# Shaping a minibinder against phosphate butyryltransferase

A phenylalanine sits near the end of a helix in bacterial phosphate butyryltransferase, its oily ring set among glutamates. It marks the site addressed here by an 83-residue minibinder. All structures and shifts in binding below come from computation, not measurement.

Target sequence: MNQALEIKNLLVLARRDPIEAMRVAAGLTIHDHQVQILFLCEADLGTEEAKEYLELLEFSEIVPKTILPSMGNQIECLDGLDASRLMEEADQTISL

Starting binder: DKPKLLLKFRRRFIKKASGEIEELAELYLSDREKLQKGLDELAKEGTKEFVKETGIDYSEETKKKIQDVFRNWLEVYVEIEAQ

Predicted complex (target, then binder):
Amino acid sequence: MNQALEIKNLLVLARRDPIEAMRVAAGLTIHDHQVQILFLCEADLGTEEAKEYLELLEFSEIVPKTILPSMGNQIECLDGLDASRLMEEADQTISL
Amino acid sequence: DKPKLLLKFRRRFIKKASGEIEELAELYLSDREKLQKGLDELAKEGTKEFVKETGIDYSEETKKKIQDVFRNWLEVYVEIEAQ
């Protein structure tokens, strides 16, 4: 557990609304939280809208990850063990 | 490097604007139109201060992207605080 009460490890799960998940993940960095995003659903990251939010993640120094091999040529794909570690390390998880 | 510069500036801006951000969070449940205008204005202010501090003559396209980052930060924070 992080002893610094203001900084947390936050995990955003993109389950149903990947655009909203990216928006929220990027915004949560406002207070220096360590924020990760993990895609659990298919998302077309090539649309103009998705590119805008991927840019926000880049400005926030968030590297997006997915459990879906089909997305692995666009973003890092985690196996089940790595995804479990990501979830276990999170102080708080937000599903969107 | 734009991301690193912007992230370093973020902490000072949030600290300086904390009272304004708290006022905006109160509007979330009472006046969404006034909230949206306030978010726009504060994001523009943050962008102006960032550009002034860096001294870099960013393109209008780049300044728009920087403003979008500020606006997104403020909007998400306000939404969370309103809960």

The binder meets the target with helices 1 and 3. Each step mutates the running best, initially this starting design.

## 1. V69Y/W73Q/Y77K

Three helix 3 residues change together. V69 rests against target L56 and F59, and Y77 against target I30 and H31. W73 covers target G27 and I30 and hydrogen-bonds to T29 and the A26 backbone.

The short version for V69Y/W73Q/Y77K: predicted binding is worse. The variant cannot be placed reliably on the target, and the loss cannot be assigned to any one mutation.

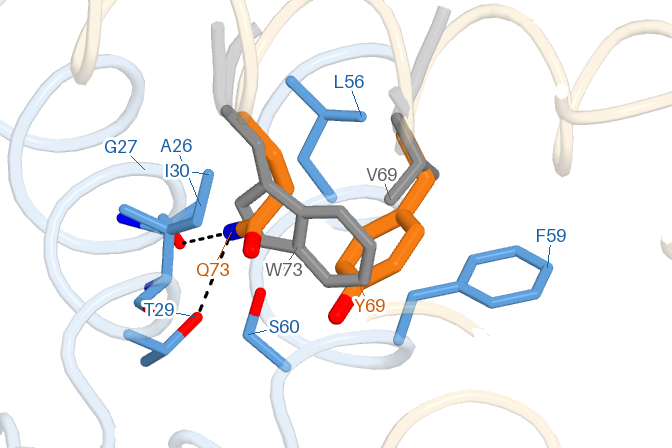
W73Q and V69Y near target A26, T29, I30, L56 and F59, with old side chains gray, new ones orange and target residues blue. Only one of the repeated predictions is pictured each time, with dashes for its possible hydrogen bonds; some don't hold up in repeat predictions, and the text doesn't count them.

## 2. W73Q

W73Q alone replaces the ring lying over target G27 and I30. With this mutation, predicted affinity falls, and no dependable pose emerges. Glutamine can still hydrogen-bond, so the tryptophan's size and shape probably matter too.

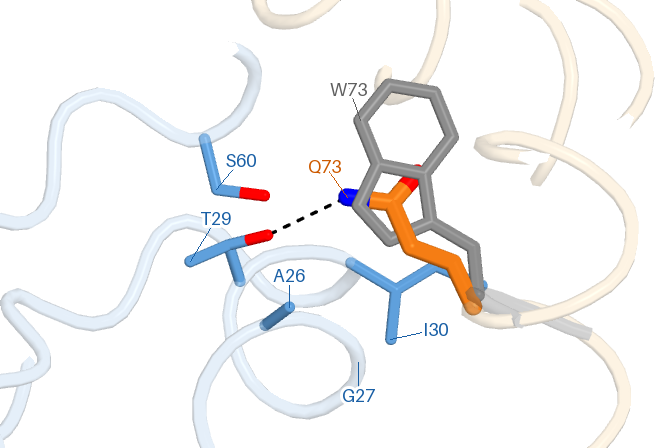
W73Q beside target A26, G27, T29 and I30.

## 3. W73V/V76N/Y77L

Both aromatics next to target I30 change, along with binder V76, which touches target R23 and G27. Swapped into the running best, W73V/V76N/Y77L impairs modelled binding. The new contacts are uncertain. Lost hydrophobic surface is a plausible cause, though the three effects cannot be separated.

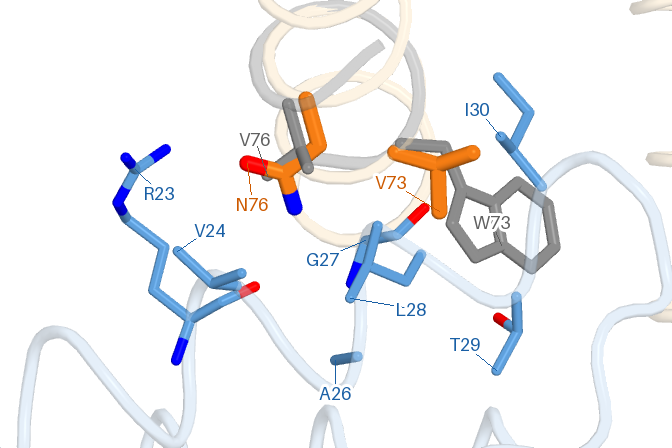
W73V and V76N, overlaid on the earlier pose, near target R23, G27, T29 and I30.

## 4. V69K

V69K puts lysine where valine meets target L56 and F59. In short, binding is expected to be worse. The variant has no settled placement, but burying a charge against two nonpolar side chains would likely be costly.

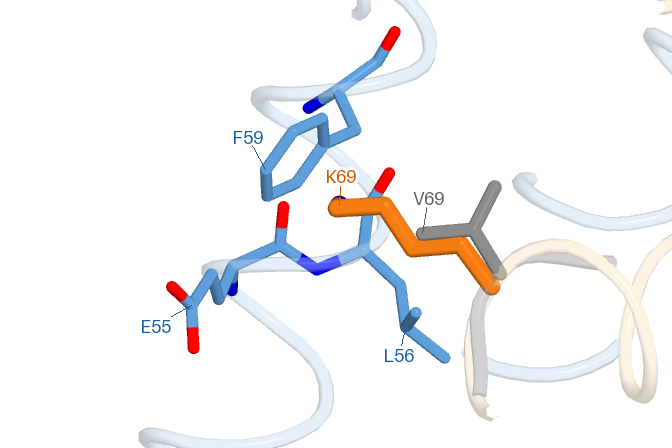
V69K, overlaid on the earlier pose, with target E55, L56 and F59.

## 5. R10Q

On helix 1, R10 lies along target T29, I30 and D32, hydrogen-bonding to the T29 backbone and forming a salt bridge with D32. When it becomes glutamine, computed affinity falls and the pose is uncertain. A shorter, neutral side chain cannot keep the salt bridge, which may explain the loss.

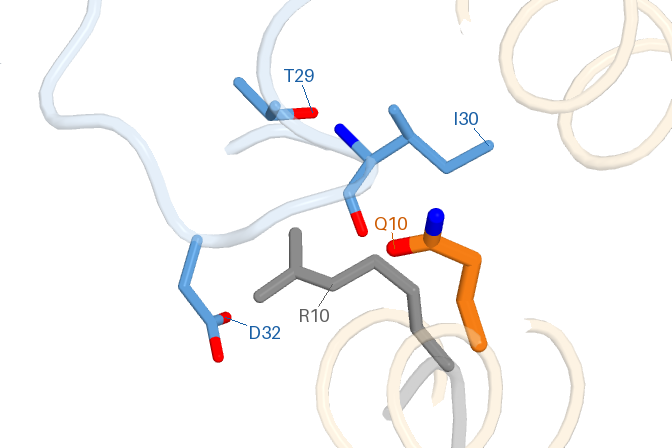
R10Q, overlaid on the earlier pose, with target T29, I30 and D32.

## 6. E75L

Binder E75 forms a salt bridge with target R23. Introduced into the running best, E75L impairs predicted binding. No trustworthy pose results, but leucine presumably deprives R23 of a useful charge partner.

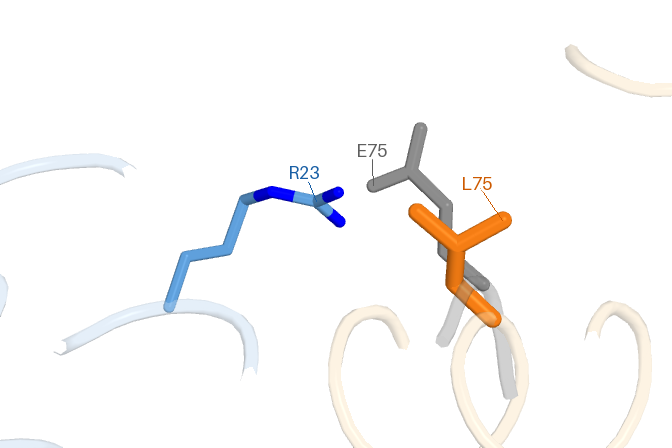
E75L, overlaid on the earlier pose, with target R23.

## 7. R10M

Methionine now replaces the arginine that engages target T29, I30 and D32. The prediction for R10M: worse binding, again without a reliable placement. Neither polar glutamine nor long, nonpolar methionine substitutes, suggesting that arginine's charged, hydrogen-bonding tip is what counts.

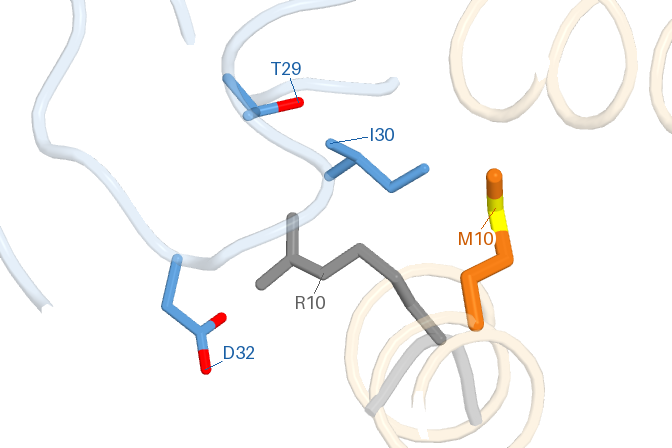
R10M, overlaid on the earlier pose, with target T29, I30 and D32.

## 8. N72H

Binder N72 touches target R23 and L56 and hydrogen-bonds to the R23 backbone. With histidine here, modelled affinity drops, and the binder's position is unclear. A backbone partner has little freedom to move, so the larger ring may not fit the same bond.

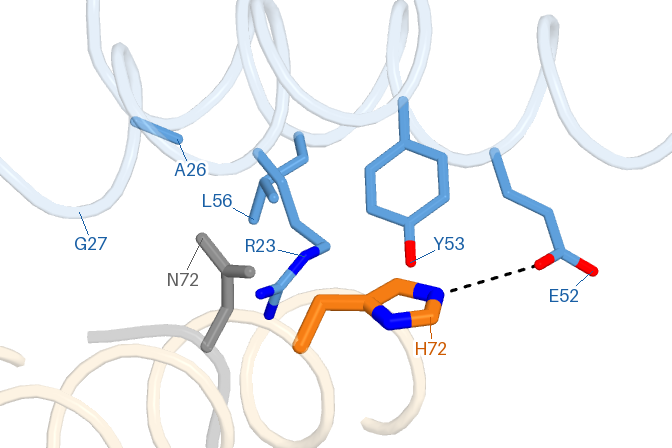
N72H among target R23, A26, G27 and L56.

## 9. D68R

D68, on helix 3, only grazes target L56. Swapped into the running best, D68R boosts predicted binding. The arginine lies against target E52 and forms a salt bridge with it, so reversing the charge probably suits this acidic stretch. D68R is carried forward.

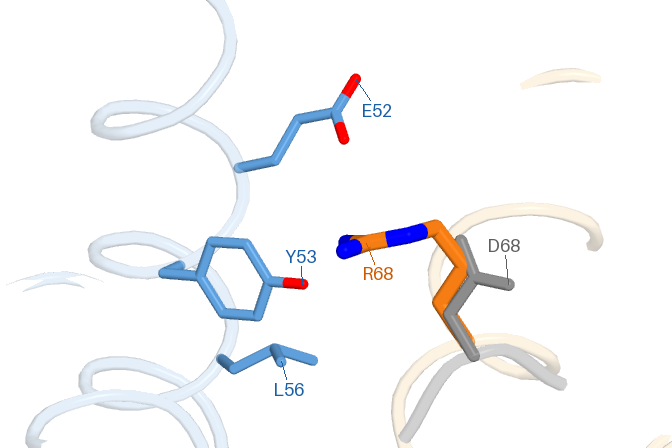
D68R with target E52, Y53 and L56.

## 10. Y77L

Y77L, now on its own, replaces the ring against target I30 and H31. The short version: computed binding is worse. Leucine touches the same two residues, so the contacts alone do not explain this. Perhaps the broader ring covers them better.

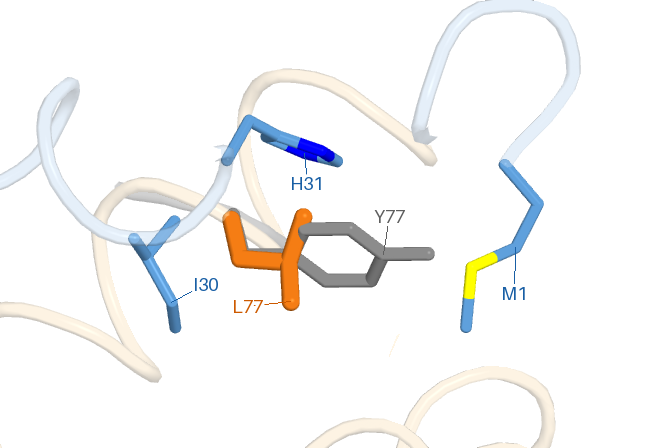
Y77L with target M1, I30 and H31.

## 11. F13L

F13, on helix 1, makes no consistent contact with the target. When it becomes leucine, predicted affinity holds steady. L13 finds no regular partner either, and binder V76 loses its contact with target R23 at no apparent cost. The mutation is not kept.

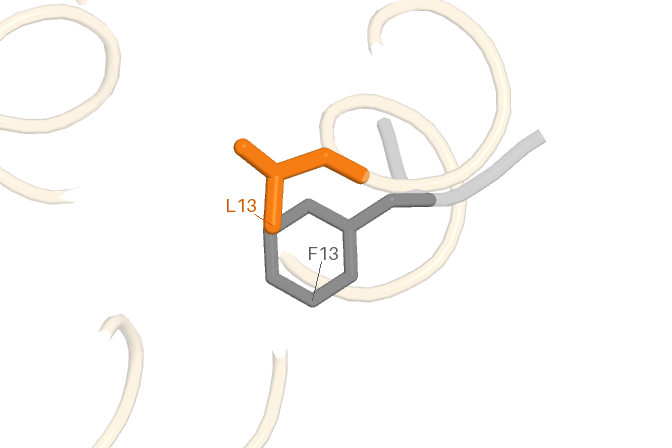
F13L, with no target residue close enough to draw.

## 12. L7R

Binder L7 leans on E61, in a target loop. Placed in the running best, L7R greatly boosts modelled binding. Arginine keeps that contact and adds a salt bridge, while binder D1 no longer sits near the like-charged E61. Added attraction and reduced repulsion may both contribute. L7R joins D68R in the running best.

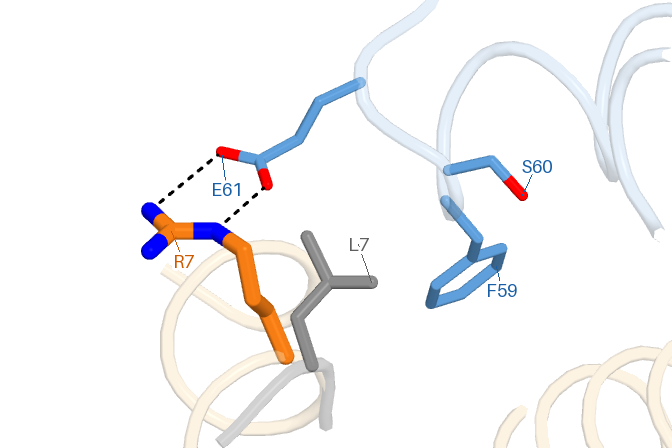
L7R with target F59, S60 and E61.

## 13. I14P

I14, within helix 1, rests against target I30. The prediction for I14P: far worse binding. Proline still touches I30, so no lost partner accounts for it. Proline lacks the backbone hydrogen that helices use for bonding, and it may distort this helix as the neighboring residues now stand.

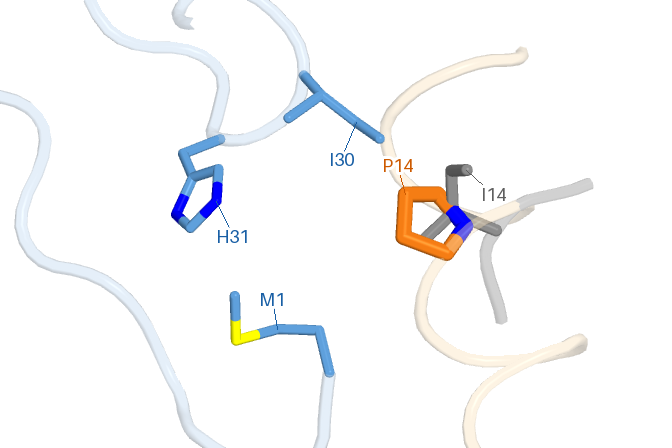
I14P with target M1, I30 and H31.

## 14. R11F

Binder R11 lies against target D32 and forms a salt bridge with it. Through R11F, computed affinity falls sharply. Phenylalanine makes no lasting target contact, and binder R7 loses its packing against target E61. Removing the charge pair probably loosens this part of helix 1.

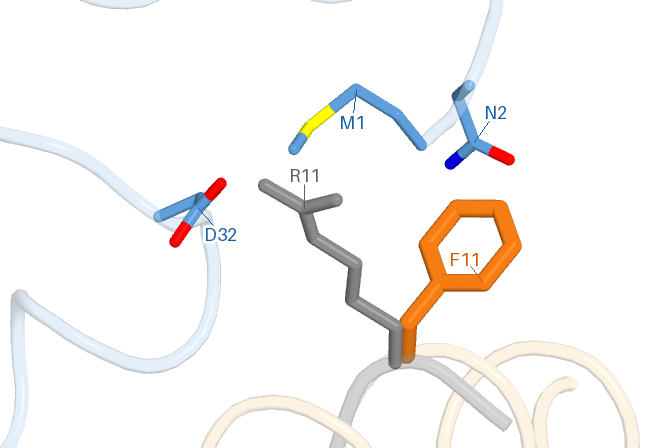
R11F with target M1, N2 and D32.

## 15. K2L

Binder K2 touches the ring of target F59. Swapped into the running best, K2L leaves predicted binding about the same. Leucine also touches F59, suggesting that either hydrocarbon chain serves. Binder R68 picks up packing and a backbone hydrogen bond with target E52, without evident benefit. The running best is unchanged.

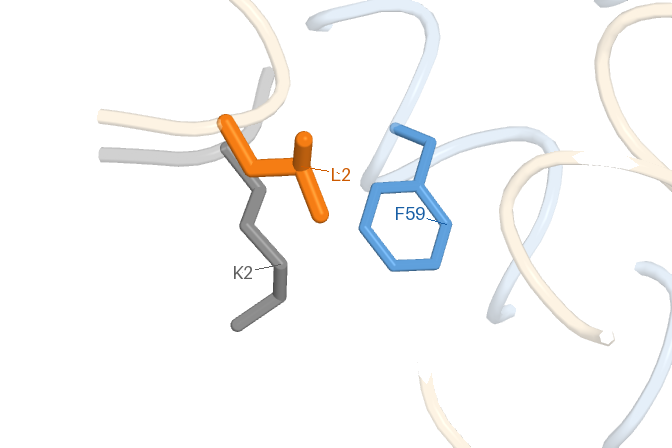
K2L beside target F59.

## 16. K2L/F13L/I14P

Three helix 1 mutations now come together. Beforehand, K2 touches target F59, F13 has no regular partner, and I14 touches target I30.

The short version for K2L/F13L/I14P: predicted binding is better, and all three are kept. L2 stays on F59, L13 now reaches I30, and P14 meets both I30 and target H31. Binder V76 shifts from target R23 to L28.

Separately, two of these mutations are neutral in the predictions and one is very harmful, so their effects do not simply add. Proline may reshape the helix in a way that pays off when leucine sits next to it, but no variant tests that pair without K2L.

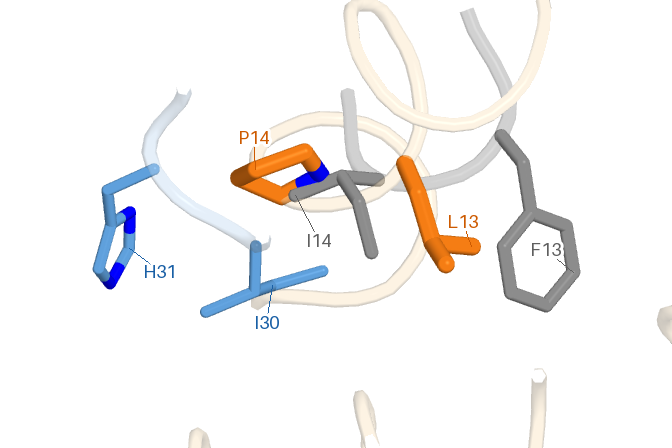
I14P and F13L with target I30 and H31.

## The overall best and what the target wants

The best design carries K2L/L7R/F13L/I14P/D68R. It is predicted to bind far better than the start, with a confidently modelled interface.

Final binder: DLPKLLRKFRRRLPKKASGEIEELAELYLSDREKLQKGLDELAKEGTKEFVKETGIDYSEETKKKIQRVFRNWLEVYVEIEAQ

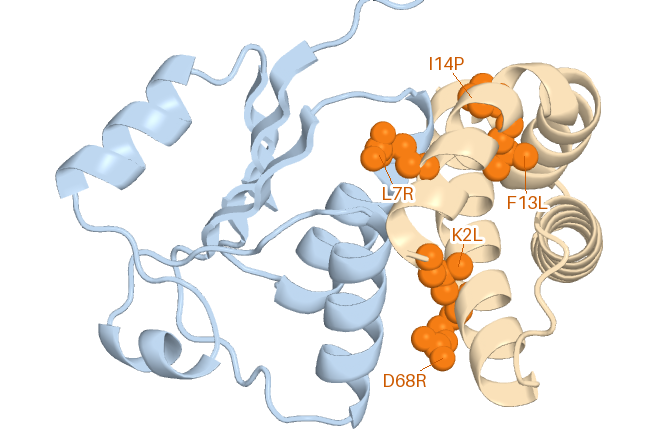
The final complex, with the target pale blue, the binder pale orange and side chains that differ from the start as orange spheres.

The predictions favor a nonpolar core bordered by complementary charges. On helix 3, that means tryptophan at 73 over target G27 and I30, tyrosine at 77 against I30 and H31, and a compact hydrophobic residue at 69 against L56 and F59. Asparagine at 72 supplies a hydrogen bond to the target backbone. On helix 1, leucine at 13 and proline at 14 extend the packing around target I30, a benefit seen only together and alongside L2.

Around this core, the predictions favor arginines at binder positions 7, 10, 11 and 68. R7 pairs with target E61, R10 and R11 with D32, and R68 with E52 or, in the final model, E55. Target R23 calls for the opposite charge, supplied by glutamate at 75.

They disfavor shrinking the helix 3 aromatics, putting lysine at 69 or histidine at 72, replacing salt-bridging residues with neutral ones, and introducing proline at 14 alone.